The target was a tyrosine-protein phosphatase from Paenibacillus.

Target sequence: MIDIHSHILPALDDGARDMGQTLRMIKQAELQGVTTLIATPHHANGTFINESAVIRRTVDEVNRQLQERGMTVKVLPGQEVRWFGRLMKDLENGKLVTLADSRYLLLEFPSSYVPAAARQTISSLLAANYIPIIAHPERNRAIFQQPSLLYDLIREGALSQVTSHSITGLFGKKIQKFTMDLCRKHCAHFIASDAHHETGRCLNLPTAYEYIGEHLGADYVEGFISRASLVVQNLNIETVEPIRPARKWFGIF

Starting minibinder sequence: MTPTERAFQDLFLEREFQMERSGLPGDPEARAILNAIKKAAKEGRKKEAHRLLFILEEVLFKKNQ

Folding the sequences together gives this model.
Amino acid sequence: MIDIHSHILPALDDGARDMGQTLRMIKQAELQGVTTLIATPHHANGTFINESAVIRRTVDEVNRQLQERGMTVKVLPGQEVRWFGRLMKDLENGKLVTLADSRYLLLEFPSSYVPAAARQTISSLLAANYIPIIAHPERNRAIFQQPSLLYDLIREGALSQVTSHSITGLFGKKIQKFTMDLCRKHCAHFIASDAHHETGRCLNLPTAYEYIGEHLGADYVEGFISRASLVVQNLNIETVEPIRPARKWFGIF
Amino acid sequence: MTPTERAFQDLFLEREFQMERSGLPGDPEARAILNAIKKAAKEGRKKEAHRLLFILEEVLFKKNQ
């Protein structure tokens, strides 16, 4: 199994505090049958700035520690890039880190809205031969209220990654139901942990895949696993035509 | 608003959204922590406000189990 979204690098963001915690989290992944973790520290979210040089140096040190301990997990470089106005310029100047040095870029929106320029940014990335993966859209209030915002970006050529904990119910039943609807309708292309700690927001991919298999079937599980592998291989991903999600009315009652 | 203030607001709105979706908006413990976050932020106690945001998330996780 491959986890494309995790905060496992020590002391770079609100994930792992130190190397000890990093190693404990990676040991949990190893015990779960994860073979590859993409490290995606926050970047440009107003609190954290983590550019290519520090990410790559930290990934190299983590892998050195893993080899010394005979651990089988490999960590690859990545970044969780908060949308910002100079994103394309920084990408062209080599300041950003794609997932596993691939064409796939993990892109995060602010939690309460989709930026007005989101479509233009998606179009610019695609024209530059990068494929944006929208991080955890099920945890965005605007997308939750109006799922067509996500559907329209997917129709433009974006992909999306839902959080394993959204599937397993850690964030509540309403988010779980919404996330399962996105998966059923081919509006979600990846499941990843977004792990920050060894408890709570921990790695739990097998539990999420089991839930998908039970509720949607084995073909969905195979699709999620295969697409994560294609990211690491830097290969094209063919997708199933998405079904437009129904507009949800959130009753106050 | 500074980038740091915007980031704090974004995290606060995320926690408020999570609280709404878990069916806990009337829960006394979660409400009390949310109110303590607002008070700490208003009084300029930024580290306390951030710590309380983490505590709120843990409380919501427990109640979703």

All structures and binding outcomes here were predicted by computation, and none was measured.

## Variant 1: R21V

R21, on the binder's first helix, lay against target F144, K174 and I175. Replacing it with valine made the modelled interaction much stronger, and this became the working design. V21 kept the contacts with F144 and I175, while binder F17 gained target N140 and I175, and binder N64 reached target G172. Valine probably suited this hydrophobic patch because it covered the surface without putting a positive charge beside K174.

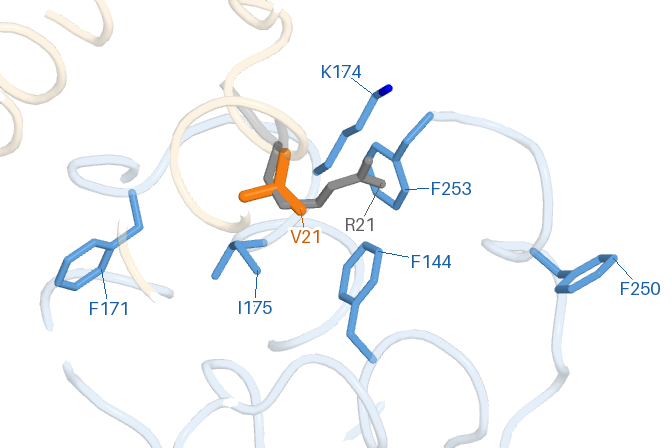
R21V near target F144, K174 and I175, with the old side chain gray, the new one orange and target residues blue. Throughout, dashed lines are the polar contacts of just the one model drawn; the description keeps to bonds found in a majority of the models.

## Variant 2: L13N

Binder L13, also on helix 1, rested on target S112. Asparagine left the rank about the same and was not kept. N13 only grazed target S111, S112 and R141, suggesting that the leucine's packing had contributed little.

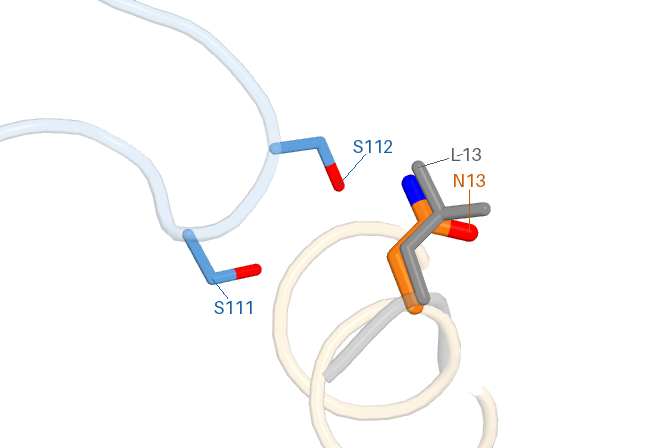
L13N beside target S111 and S112.

## Variant 3: E14L, E16Q and N64Q

On helix 1, E14 touched target S111 and formed a salt bridge with R139, while E16 brushed target R141. On helix 3, N64 contacted target L170 and G172, hydrogen bonding to the L170 backbone. Together the replacements ranked far lower and were dropped. No reliable binding pose emerged. Losing the salt bridge may have mattered, but the effects could not be separated.

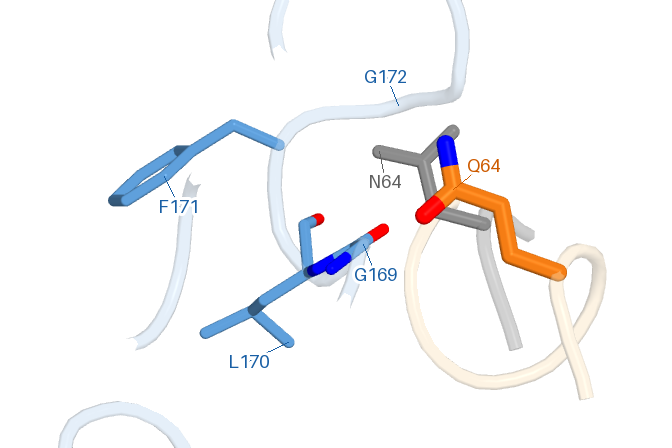
N64Q overlaid on the earlier design's pose, near target G169, L170, F171 and G172.

## Variant 4: E20D

E20, on binder helix 1, formed a salt bridge with target R141. Aspartate was predicted to weaken binding greatly, so glutamate stayed. The variant could not be placed on the target with confidence. Since aspartate has the same charge but is one methylene shorter, reach toward R141 was probably what it lacked.

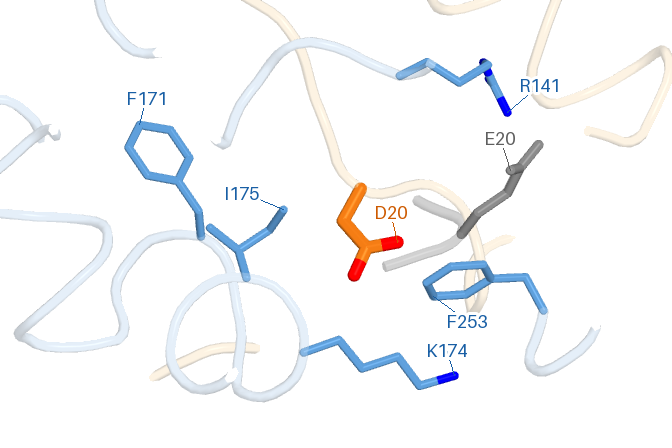
E20D overlaid on the earlier design's pose, with target R141, F171, K174 and I175.

## Variant 5: D10M, E57H and F61M

On helix 1, D10 paired with target R82, lay against P110 and hydrogen bonded with S111. On helix 3, E57 skimmed target R139 and R201, and F61 nestled against target L170, F171 and R201. The combination was computed to be highly unfavorable and was discarded. Its pose was uncertain. Removing a polar network and an aromatic contact together plausibly cost too much, though no single replacement could be blamed.

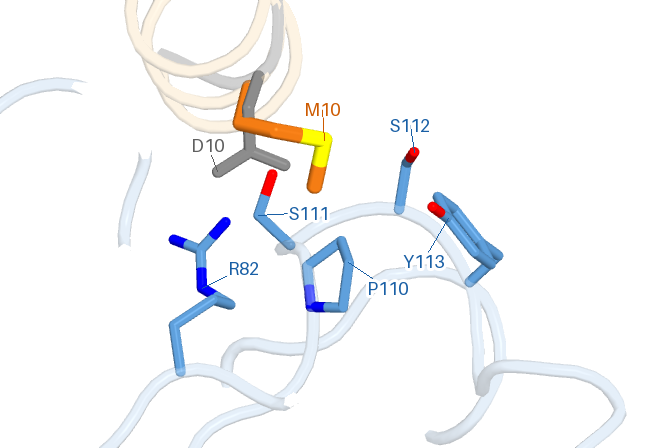
D10M overlaid on the earlier design's pose, near target R82, P110 and S111.

## Variant 6: L13D and S22L

Binder L13 rested on target S112, and S22, further along helix 1, scarcely met target F171 and G172. The pair ranked higher and entered the working design. Neither new side chain made more than glancing contact. Elsewhere, binder E14 gained a backbone hydrogen bond to target S111 and binder H50 settled against target T47 and F48, while binder N64 lost some packing. The benefit may have been indirect, since contacts at the replaced positions did not explain it.

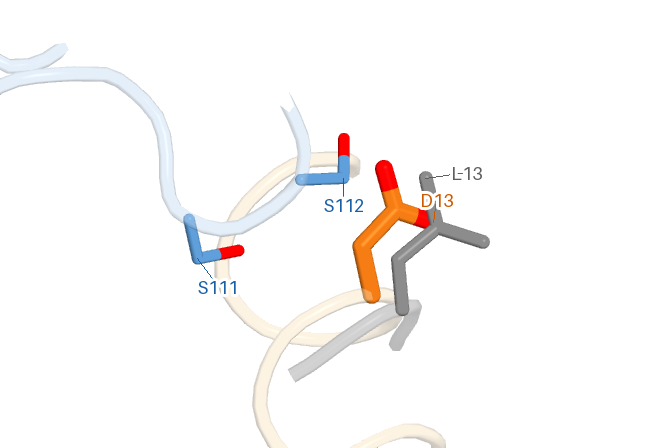
L13D beside target S111 and S112.

## Variant 7: D13N

Binder D13 lay at the fringe of target S111, S112 and R141. With asparagine the modelled interaction was essentially unchanged, and D13 stayed. N13 made the same light contacts, so the charge seemed unimportant. Because asparagine had matched both leucine and aspartate here, the comparison pointed indirectly to S22L as the source of the preceding gain.

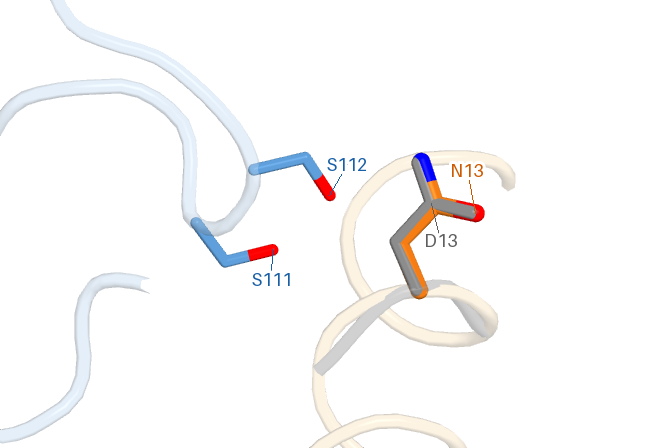
D13N beside target S111 and S112.

## Variant 8: N64L

Near the binder's C terminus, N64 hydrogen bonded to the backbone of target G169 and L170. Leucine ranked about level and was not adopted. Its side chain could not make those bonds and only skirted the target loop from G169 to G172. Such peripheral bonds may have offered little over bonds to water.

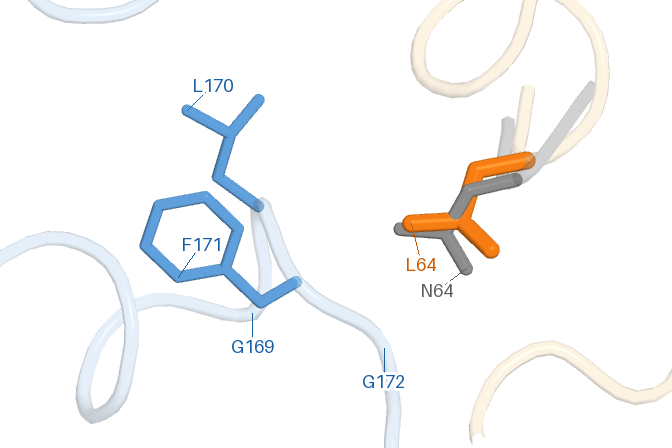
N64L near target G169, L170, F171 and G172.

## Variant 9: F61D

The ring of F61, on binder helix 3, sat against target L170, F171, G200 and R201. Aspartate was far inferior by the score and was rejected. D61 kept only a faint contact with L170, and binder E57 lost its salt bridge to target R139. New contacts between binder Q18 and target F171 did not compensate. Despite the nearby arginine, this site apparently called for a broad nonpolar surface, which a small carboxylate could not supply.

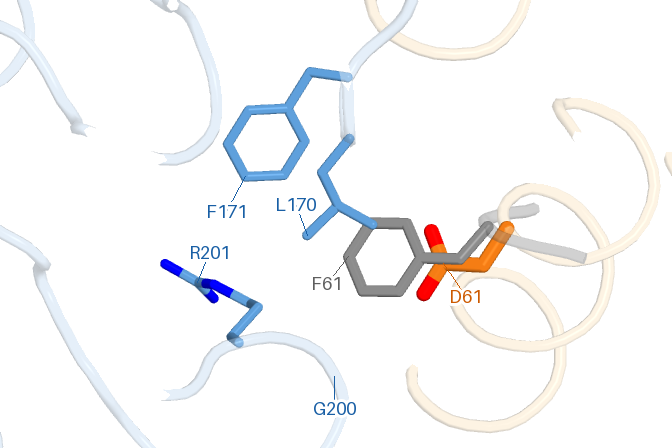
F61D among target L170, F171, G200 and R201.

## Variant 10: F17Y

On binder helix 1, F17 contacted target R139, N140, R141, F144 and I175. Tyrosine weakened the modelled interaction, so phenylalanine remained. Y17 held those contacts and added a hydrogen bond to the backbone of target E138. However, binder H50, E57 and F61 lost packing against target F48, R201 and G200, respectively. Accommodating the hydroxyl may have shifted helix 3 at a cost greater than the new bond repaid.

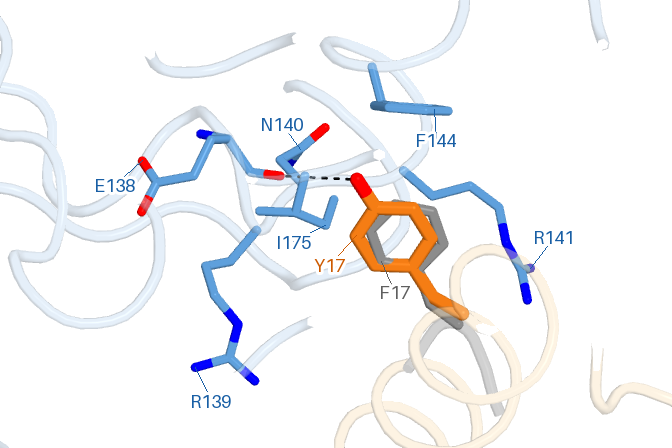
F17Y among target E138, R139, N140, R141, F144 and I175.

## Variant 11: E14Y and H50Y

E14, on helix 1, engaged target S111 and paired with R139, while H50, on helix 3, leaned on target T47 and F48. This variant ranked lower and was set aside. Y14 lay against target S111, R139, N140 and R141 without the salt bridge, and Y50 traded its packing for a hydrogen bond to T47. Binder D10 lost its pairing with target R82 and moved some hydrogen bonding from S111 to S112. Added bulk may have disturbed that network, but either tyrosine could have been responsible.

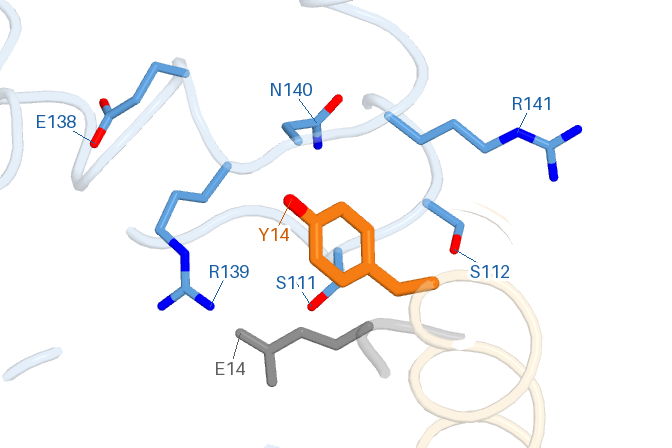
E14Y with target S111, S112 and E138 through R141.

## Variant 12: E20M and E57Y

Both binder glutamates formed salt bridges, E20 with target R141 and E57 with target R139 and R201. Replacing them was predicted to weaken binding sharply, and the working design stood. No dependable pose was found. Lost charge pairing was a likely cause, consistent with the sensitivity of position 20 to aspartate, although the share due to E57Y remained unknown.

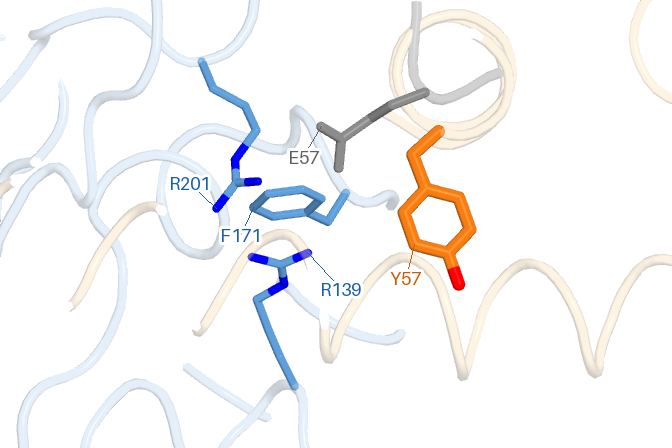
E57Y overlaid on the earlier design's pose, near target R139, F171 and R201.

## Variant 13: F8S

F8, early in binder helix 1, touched target T47. Serine was computed to be roughly neutral and was not carried forward. S8 had no persistent target contact, and binder D10 lost its packing against target S111. The ring therefore appeared dispensable.

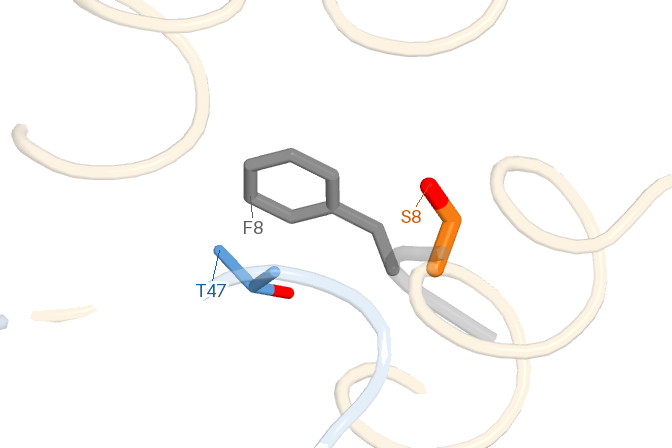
F8S beside target T47.

## Variant 14: A7G, E14M and I37A

On helix 1, A7 touched target G46, and E14 had a backbone hydrogen bond to target S111 and a salt bridge with R139. I37, on helix 2, made no lasting target contact. The variant was superior by the score and became the working design. G7 only brushed target N45, G46 and T47, A37 stayed off the interface, and M14 lay along S111 and R139. Flexible methionine may have substituted packing for charge pairing, but no replacement could be credited individually.

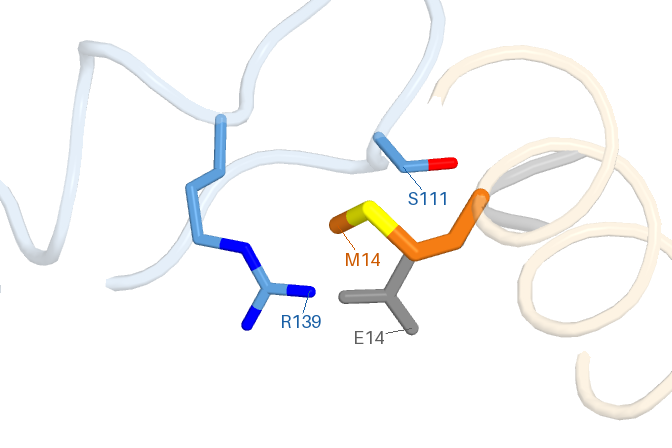
E14M beside target S111 and R139.

## Variant 15: F17Q

Binder F17 still occupied the site lined by target R139, N140, R141, F144 and I175. With glutamine the modelled interaction became much weaker, and the replacement was dropped. The binder took a different pose, in which Q17 hydrogen bonded to target R139 and touched F171. Together with the tyrosine result, this suggested that the site preferred a wholly nonpolar ring to an extra hydrogen bond.

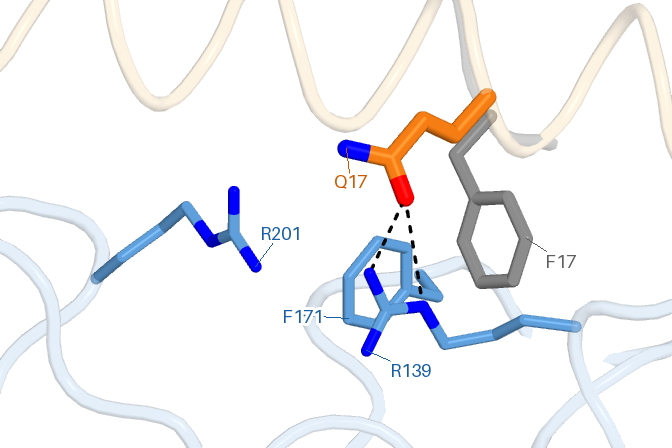
F17Q with the old binder overlaid on the new pose, near target R139, F171 and R201.

## The final design and what the predictions favored

Variant 14 was the best design and ranked far above the start. It carried A7G, L13D, E14M, R21V, S22L and I37A, and its interface was predicted with confidence.

Final sequence: MTPTERGFQDLFDMREFQMEVLGLPGDPEARAILNAAKKAAKEGRKKEAHRLLFILEEVLFKKNQ

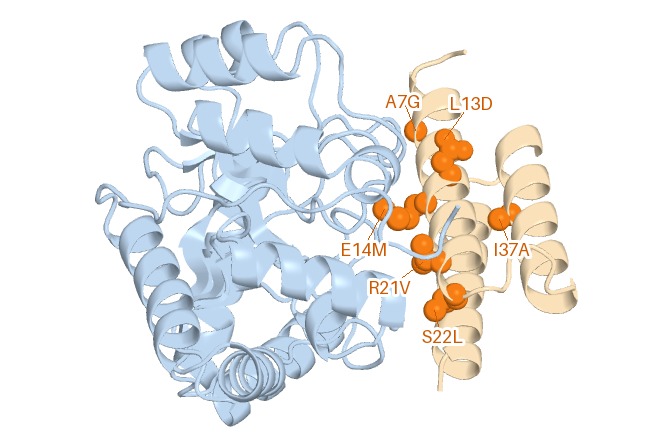
The final complex, with the target pale blue, the binder pale orange and side chains that differ from the start as orange spheres.

The predictions favored nonpolar anchors on binder helices 1 and 3: phenylalanine at 17 against target R139 through R141, F144 and I175, valine at 21 on target F144 and I175, and phenylalanine at 61 against target L170, F171, G200 and R201.

Around these, they favored acidic side chains facing the target's arginines. The evidence was clearest for binder E20, which seemed to need its full length to reach target R141. Binder D10 paired with target R82, and binder E57 with target R139 and R201, but both were replaced only in combinations. Position 14 did not require a charge, as methionine served in the best design. Leucine at 22 had indirect support, and positions 8, 13 and 64 tolerated the single replacements tried.

The predictions argued against a positive charge beside target K174, a shorter acid at binder position 20, and polar replacements for the rings at 17 and 61, even where these brought a new hydrogen bond.